Recognition of COG1872 by an antibody Fv

The target is COG1872, from a hydrothermal vent metagenome: MQREKSSHSDSPTKNYLSPAPDKAGIYLKVILQPGASKEMIVGPYQGSLKVKVNSRPVEGAANKNLVALISKSMHVAKSSIVIKQGKTSRSKVLLIKGITMNEADKYIDAVIAKSNR

The starting antibody Fv is: VH: QVQLVQSGAEVKETGESLNISCKVSGNSFTKLGLSWVRQMPGNGLEWMGRINPGKSKINYRPSFQGHVTISADKSTSTAYLQWRSLKASDTAMYYCARLLFAEDWDEDFNEEDLIWGQGTMVTVSS VL: EIVMTQSPLTLPVTPGAPASISCRSSQSLLDSDGVGNLDWYLQKPGQSPQLLIYLTMVRLSGVPDRFSGSGSGTDFTLKISRVEAEDVGVYYCMQSGTGFDFGQGTRLEIK

Co-folded model of the target and the binder:
């Protein structure tokens, strides 16, 4: 006897992912670790997704590097990524257009799994 | 760990002046704006105004413009709400709070800073 | 100033049942990216208000996933999938795009 539940999974909602209004995409909460030698998505950290970037956290270079990394990891265009909160902060909220919650969840899990090898 | 610690309860008469305070512990005072919110007895929340100490910018709800003064002292990490002449209708609970403001979206953002003070009860008798 | 109208004003709920609170704004809260600057607060009895949700749908870290926000434009909803005793209090929506305006509050009660 199995208790499988499909489309309405009660698996933990990831605190770093939320749907955006009108199916515009998703919100992703990020906390940057700047000055790293290696750019990568690390994993969950205190309700955010921890991301290493090879630059200072101030606007400009760090934001460009973050957007490029997320674009690659989530298979979306860079122009689909908007920093909604925290442009000059380590803690950021991104709006990612053109992706569903399910797709984002899968892509992030896949990237984290590779990082843990 | 950030805290917003407000000055104690006040019992006043109409016409008196008052200055209540909100001290921000830690090093976040200039990172975000700090708002004052009124809650009259048995009623909901009403935003009064805000100060961004890092940008030296103050915004008031129009109905409070000229009735209260909002200020800050960066050296003590303390914000103030001041009345020159209290009215009986000023009887309320007053909160300081850190609210995300869309026009300040380029400020440092930290969810741990999005908290409220414990409140200052002000009672004004006629 | 934007008028924020909540309904219902009082919401009695059986423990474990879902709850839904509506918030309507007098003007569109959509920004240039098509998202709403709408936040939800809870004031538990005898406590200061606490943030639950911002940008319409983003839960603050530590807020249980039984809370969810939705809506766009002028119509917004806070849902609690399974109400617990600790959820009792007054819920406020607040627009944060052009100043701040609170709804009048919805008192959630266990019946």
């Amino acid at each position: 006897m199995q208790r499988e539940k499909s489309s309405h999974s009660d698996s933990p909602t990831k605190n770093y992912l939320s749907p955006a209004p009108d199916k515009a995409g998703i919100y992703l909460k990020v906390i940057l670790q700047p000055g790293a030698s290696k750019e990568m998505i690390v994993g969950p950290y205190q309700g955010s997704l921890k991301v290493k970037v090879n630059s200072r956290p101030v606007e400009g270079a760090a934001n460009k590097n973050l957007v490029a990394l997320i674009s690659k990891s989530m298979h979306v265009a860079k122009s689909s990524i908007v920093i909604k909160q925290g442009k000059t902060s380590r803690s950021k909220v991104l709006l990612i257009k053109g992706i569903t919650m399910n797709e984002a969840d899968k892509y992030i899990d896949a990237v984290i799994a590779k990082s843990n090898r | 760990q950030v805290q917003l610690v407000q000055s104690g309860a006040e019992v006043k008469e109409t016409g008196e002046s008052l200055n209540i305070s909100c001290k921000v512990s830690g090093n976040s005072f200039t990172k975000l704006g700090l708002s004052w919110v009124r809650q009259m007895p048995g009623n909901g929340l009403e935003w009064m105004g805000r100060i961004n100490p890092g940008k030296s910018k103050i915004n008031y709800r129009p109905s409070f413009q000229g009735h209260v003064t909002i200020s800050a002292d960066k050296s003590t990490s303390t914000a103030y709400l001041q009345w020159r002449s209290l009215k009986a209708s000023d009887t309320a609970m007053y909160y300081c709070a850190r609210l995300l403001f869309a026009e300040d979206w380029d400020e440092d953002f930290n969810e741990e800073d999005l908290i409220w003070g414990q409140g200052t009860m002000v009672t004004v008798s006629s | 100033e934007i008028v924020m109208t909540q309904s219902p004003l009082t919401l009695p709920v059986t423990p474990g049942a879902p709850a839904s609170i509506s918030c309507r704004s007098s003007q569109s809260l959509l920004d240039s990216d098509g998202v709403g600057n709408l936040d939800w607060y809870l004031q538990k009895p005898g406590q200061s208000p606490q943030l639950l949700i911002y940008l319409t749908m983003v839960r603050l870290s530590g807020v249980p996933d039984r809370f969810s926000g939705s809506g766009s434009g002028t119509d917004f909803t806070l849902k609690i999938s399974r109400v617990e005793a600790e959820d009792v209090g007054v819920y406020y929506c607040m627009q944060s795009g052009t100043g701040f305006d609170f709804g009048q509050g919805t008192r959630l009660e266990i019946k």

The site is a lysine-rich surface of strands and adjoining loops. Light-chain CDR-L1 meets target Lys84 and Leu95, while CDR-L2 runs past target Pro19, Pro21, Tyr27 and Lys29. Heavy-chain CDR-H3 lies against target Gln85, Val93 and the loop from Gly86 to Ser89.

Antibody residues are labelled heavy-chain or light-chain and numbered sequentially along each chain, not by an antibody numbering scheme. Each trial mutates the best design so far, called the parent sequence. All structures and binding effects here come from computation, not measurement.

Trial 1. In silico, light-chain p.Asp31Gly with p.Leu60Tyr sharply lowers affinity relative to the parent sequence. The aspartate forms a salt bridge with target Lys84, whereas the leucine only grazes target Lys29. The variant cannot be placed reliably. Losing the charge pair is a plausible cause, but neither mutation is tested alone.

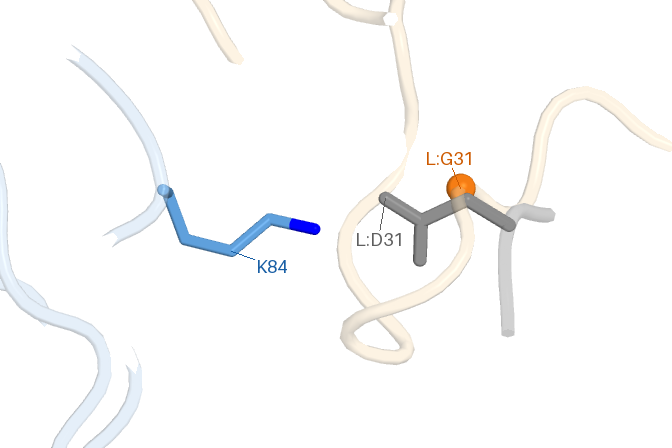
Light-chain p.Asp31Gly is laid onto the parent pose near target Lys84, with the old side chain gray, the new residue orange and the target blue. Only one of the repeated predictions is pictured each time, with dashes for its possible hydrogen bonds; the description keeps to bonds found in a majority of the models.

Trial 2. For binding, heavy-chain p.Glu107Ser is predicted to be detrimental. This CDR-H3 glutamate only brushes target Gly86 and Thr88, yet the serine variant has no dependable binding mode. Such slight contacts do not explain the loss.

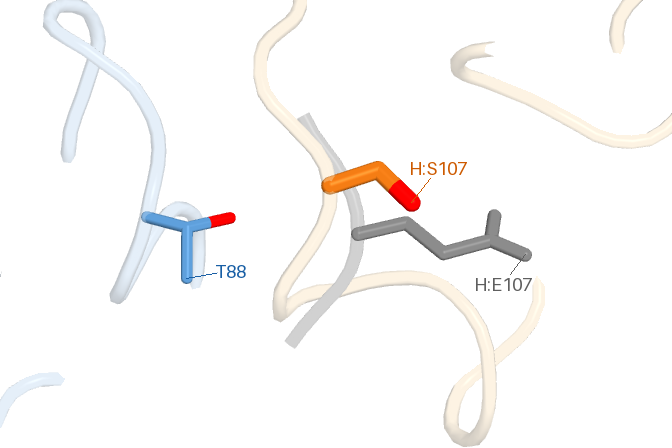
Heavy-chain p.Glu107Ser is shown with target Thr88.

Trial 3. Compared with the parent sequence, light-chain p.Leu55Met is predicted to bind far worse. The CDR-L2 leucine rests against target Tyr27, and with methionine the complex becomes uncertain. Both residues are hydrophobic, so leucine's branched shape may matter beside the ring.

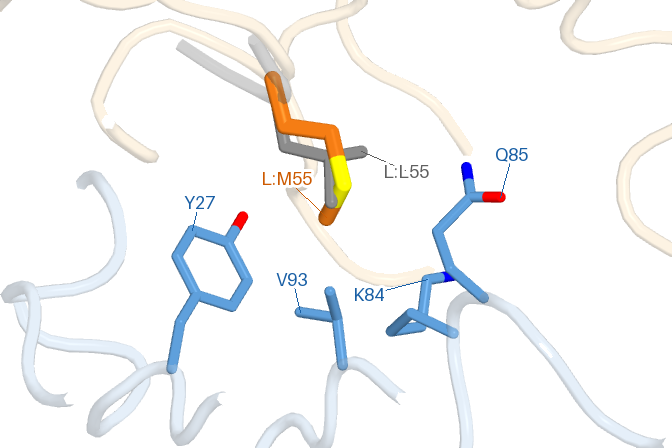
Light-chain p.Leu55Met is shown with target Tyr27, Lys84, Gln85 and Val93.

Trial 4. Light-chain p.Val35Asn has much lower computed affinity than the parent sequence. The CDR-L1 valine nestles among target Pro21, Tyr27 and Leu95. No convincing arrangement emerges for asparagine, whose amide probably suits these largely nonpolar neighbours poorly.

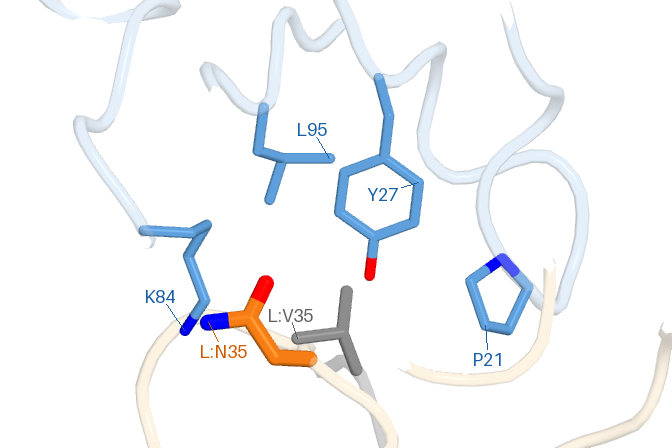
Light-chain p.Val35Asn is laid onto the parent pose near target Pro21, Tyr27, Lys84 and Leu95.

Trial 5. With heavy-chain p.Phe109Val and light-chain p.Val58Pro, modelled affinity is greatly diminished. The CDR-H3 phenylalanine contacts target Gln85, Gly86 and Val93, and the original CDR-L2 valine contacts target Tyr27 and Lys29. The variant's placement is unresolved. Proline may distort CDR-L2, though the mutations' effects cannot be separated.

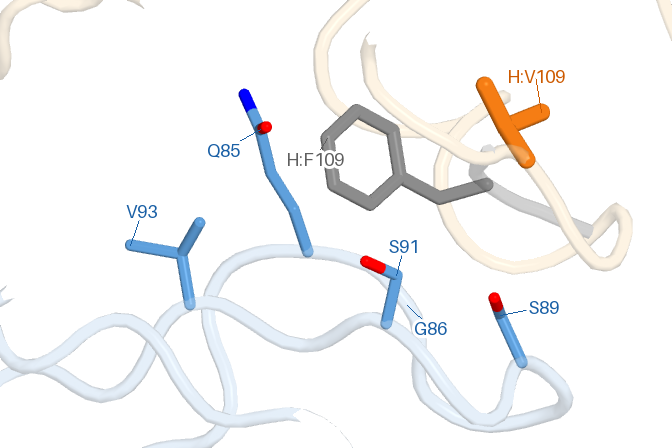
Heavy-chain p.Phe109Val is shown with target Gln85, Gly86, Ser89, Ser91 and Val93.

Trial 6. Light-chain p.Met57Ser makes for a far better predicted binder. In CDR-L2, methionine lies across target Pro19, Ala20 and Pro21. Serine trades this packing for a hydrogen bond to the backbone of target Pro19, suggesting that a small polar group suits this stretch of main chain. The variant becomes the parent sequence.

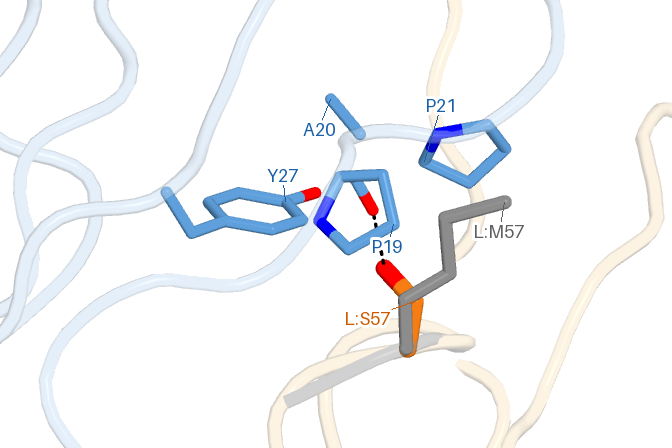
Light-chain p.Met57Ser is shown with target Pro19, Ala20, Pro21 and Tyr27.

Trial 7. In silico, affinity declines steeply with heavy-chain p.Phe109Tyr and light-chain p.Tyr54His, a framework mutation. Both original rings touch target Val93. Both replacements leave it and hydrogen-bond to target Gln85, while CDR-L1 contacts shift. The new polar bonds apparently fail to repay the lost packing.

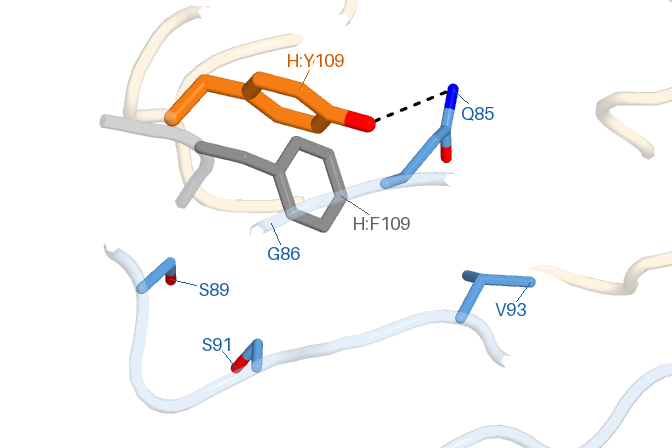
Heavy-chain p.Phe109Tyr is shown with target Gln85, Gly86, Ser89, Ser91 and Val93.

Trial 8. Alone, heavy-chain p.Phe109Tyr is predicted to be neutral for binding. Tyrosine loses contact with target Ser91 and Val93, but keeps the packing against Gln85 and Gly86 and the backbone hydrogen bond to Ser89. This implicates the light-chain histidine, alone or in combination, in the preceding loss.

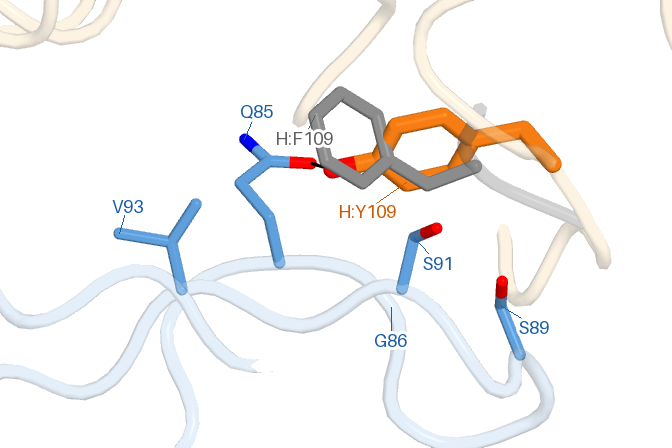
Heavy-chain p.Phe109Tyr appears beside target Gln85, Gly86, Ser89, Ser91 and Val93.

Trial 9. Heavy-chain p.Phe109Gln is computed to bind about as well as the parent sequence. Glutamine only skims target Gln85 and Gly86, where phenylalanine packs closely, and light-chain Asp33 gains contact with target Val82. Despite its broad contacts, the ring appears dispensable.

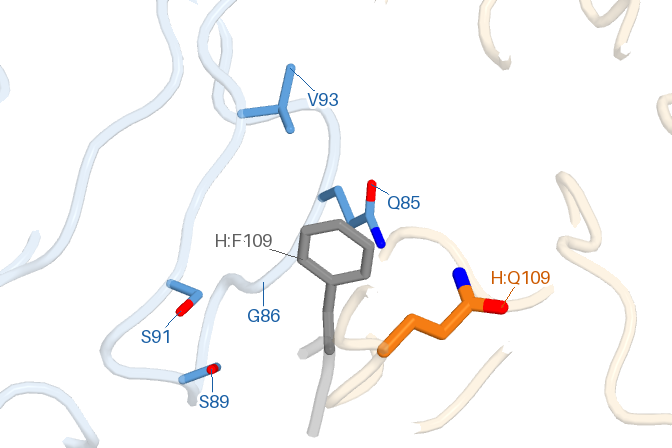
Heavy-chain p.Phe109Gln is shown with target Gln85, Gly86, Ser89, Ser91 and Val93.

Trial 10. Light-chain p.Tyr54Asn has lower predicted affinity than the parent sequence. Like histidine, asparagine exchanges packing against target Val93 for a hydrogen bond to target Gln85, and neighbouring contacts rearrange. Both results suggest that the larger tyrosine ring provides useful nonpolar cover.

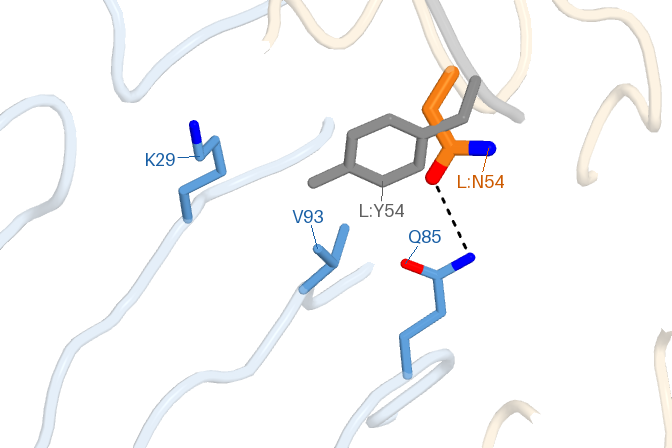
Light-chain p.Tyr54Asn is shown with target Lys29, Gln85 and Val93.

Trial 11. With light-chain p.Asp33Trp and p.Ser57Gln, expected affinity is severely diminished. The CDR-L1 aspartate pairs with target Lys84 and Lys97, and the serine bonds to the target Pro19 backbone. The variant yields no trustworthy complex. Lost charge, added bulk at either position, or both could be responsible.

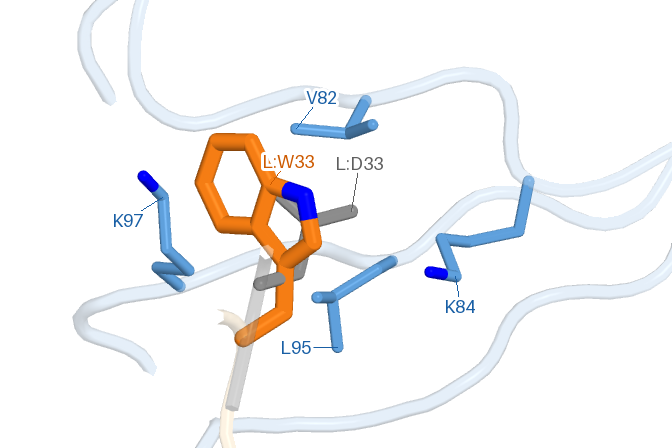
Light-chain p.Asp33Trp is shown with target Val82, Lys84, Leu95 and Lys97.

Trial 12. Heavy-chain p.Leu100Lys with p.Glu107Gly makes for essentially unchanged predicted binding. Within CDR-H3, lysine lies against target Gln85 as leucine does, while glycine replaces glutamate's glancing contacts with a backbone hydrogen bond to target Thr88. A neutral pair can conceal opposing effects. Neither mutation is carried forward.

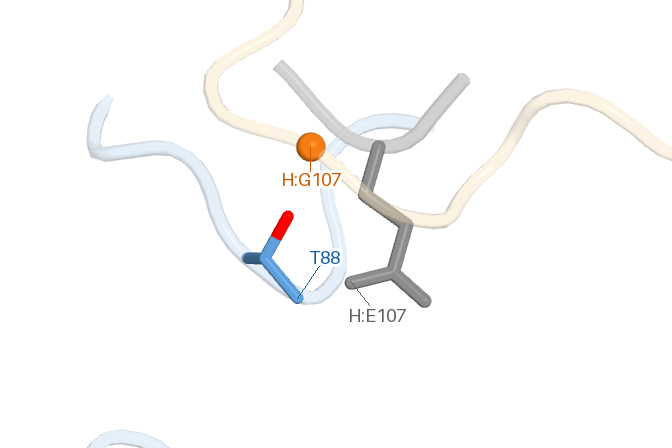
Heavy-chain p.Glu107Gly is shown with target Thr88.

Trial 13. In silico, light-chain p.Leu55Lys drops affinity far below that of the parent sequence. Leucine both packs and forms a backbone hydrogen bond with target Tyr27, while the lysine variant cannot be positioned with confidence. As with methionine, a flexible unbranched chain may fit poorly, and positive charge probably adds a penalty.

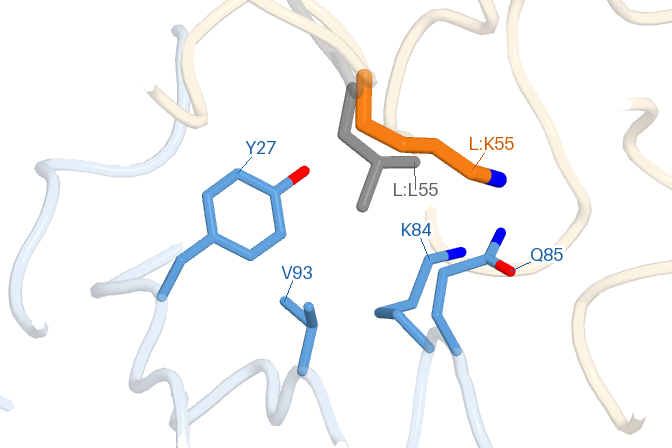
Light-chain p.Leu55Lys is laid onto the parent pose near target Tyr27, Lys84, Gln85 and Val93.

Trial 14. For binding, heavy-chain p.Trp105Glu is predicted to be beneficial. The CDR-H3 tryptophan has no lasting contact with the target, whereas glutamate forms a salt bridge with target Lys87. This added charge pair likely explains the gain, and the variant becomes the parent sequence.

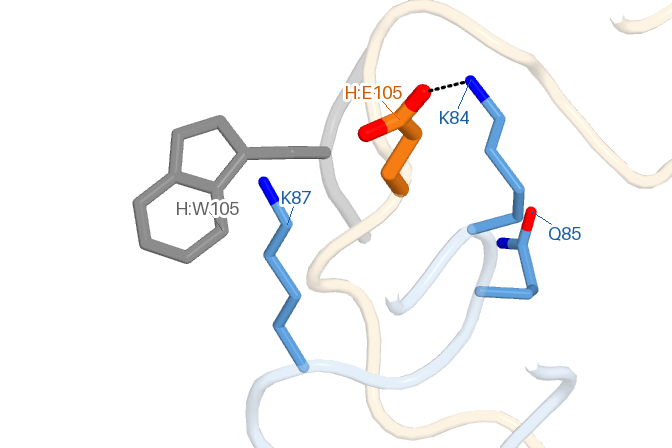
Heavy-chain p.Trp105Glu is shown with target Lys84, Gln85 and Lys87, the old binder laid onto the new pose.

Trial 15. Heavy-chain p.Pro53Ala with p.Glu112Asn is computed to bind better than the parent sequence. Neither position, in CDR-H2 and CDR-H3 respectively, consistently touches the target before or after. Elsewhere, heavy-chain Glu105 gains packing against target Lys87, and light-chain Ser57 loses a backbone hydrogen bond to target Ser18. These contacts leave the cause unclear. Both mutations enter the parent sequence.

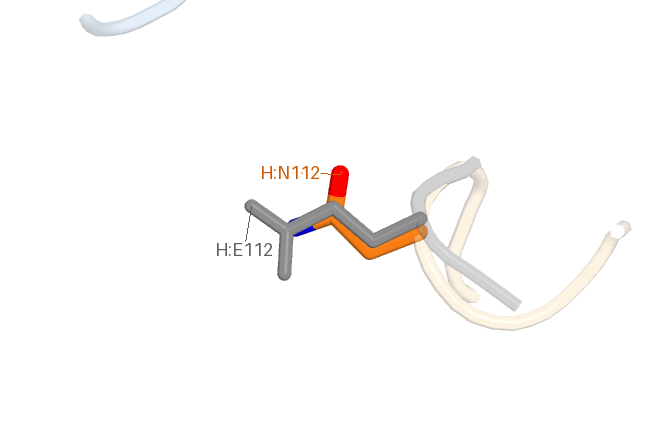
Heavy-chain p.Glu112Asn is shown with no target residue near enough to draw.

Trial 16. Light-chain p.Arg59Leu has modelled affinity similar to that of the parent sequence. Either residue at this CDR-L2 position makes a backbone hydrogen bond to target Lys29, which probably explains why the side chain can change. The parent sequence keeps arginine.

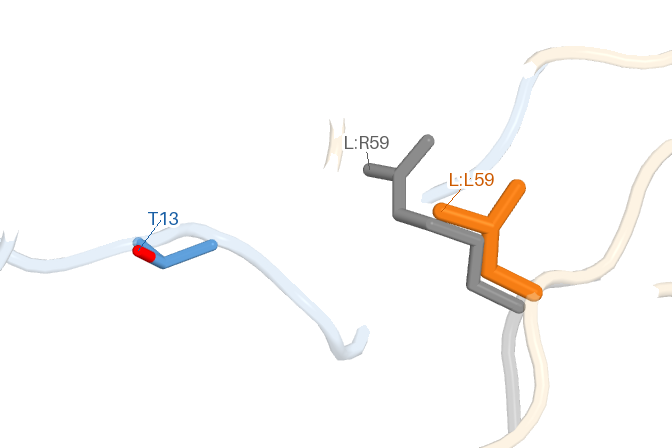
Light-chain p.Arg59Leu is shown with target Thr13.

Trial 17. With heavy-chain p.Leu100Lys alone, predicted affinity is diminished. Contact with target Gln85 persists, but heavy-chain Glu105 loses its salt bridge and packing with target Lys87. The added positive charge may disturb that pairing, which is absent in trial 12, although the accompanying glycine could also compensate there.

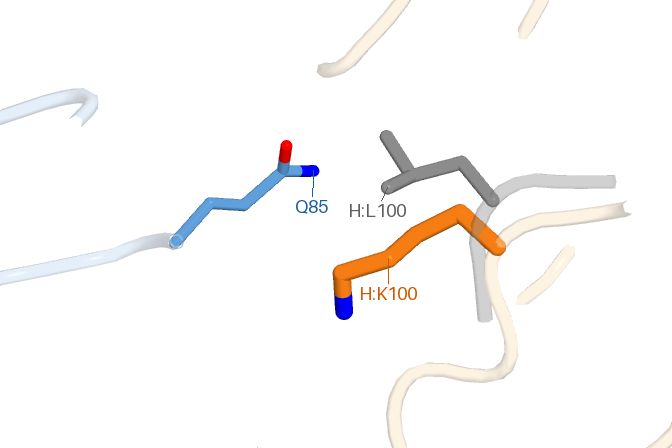
Heavy-chain p.Leu100Lys is shown with target Gln85.

The best design comes from trial 15 and carries light-chain p.Met57Ser with heavy-chain p.Pro53Ala, p.Trp105Glu and p.Glu112Asn. It is predicted to bind far better than the starting Fv, through a confidently modelled interface.

Its sequence is: VH: QVQLVQSGAEVKETGESLNISCKVSGNSFTKLGLSWVRQMPGNGLEWMGRINAGKSKINYRPSFQGHVTISADKSTSTAYLQWRSLKASDTAMYYCARLLFAEDEDEDFNENDLIWGQGTMVTVSS VL: EIVMTQSPLTLPVTPGAPASISCRSSQSLLDSDGVGNLDWYLQKPGQSPQLLIYLTSVRLSGVPDRFSGSGSGTDFTLKISRVEAEDVGVYYCMQSGTGFDFGQGTRLEIK

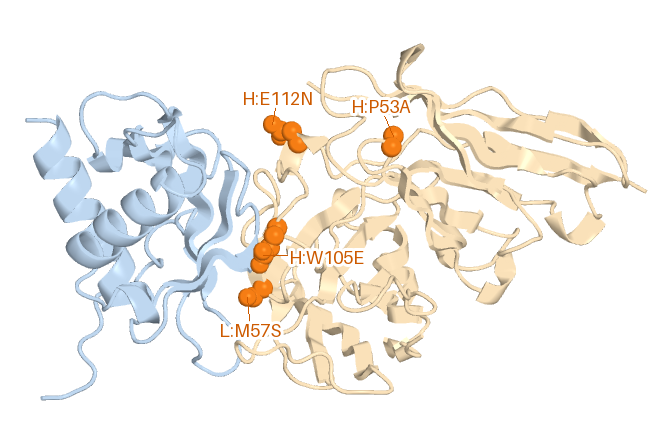
The final complex has the target in pale blue, the binder in pale orange and the mutated side chains as orange spheres.

The predictions favor acidic side chains facing this target's lysines. Light-chain Asp31 and Asp33 meet target Lys84, with the latter aspartate also reaching target Lys97. Heavy-chain Glu105 and Glu111 pair with target Lys87 and Lys29 respectively, though of all these acids only heavy-chain Glu105 is tested in isolation.

They also favor shaped nonpolar contacts: light-chain Tyr54 against target Val93, and light-chain Leu55 against target Tyr27. Valine is preferred to asparagine at light-chain position 35, although its contacts vary between models. Light-chain position 57 does best with a small hydrogen-bonding residue beside the target backbone. Heavy-chain Ala53 and Asn112 are supported only as a pair.

Heavy-chain position 109 tolerates tyrosine or glutamine, and light-chain position 59 tolerates leucine. The predictions disfavor trading light-chain packing at target Val93 for hydrogen bonds to target Gln85, and placing unbranched side chains at light-chain position 55. They also weigh against serine at heavy-chain position 107, and against lysine at heavy-chain position 100 once target Lys87 is engaged.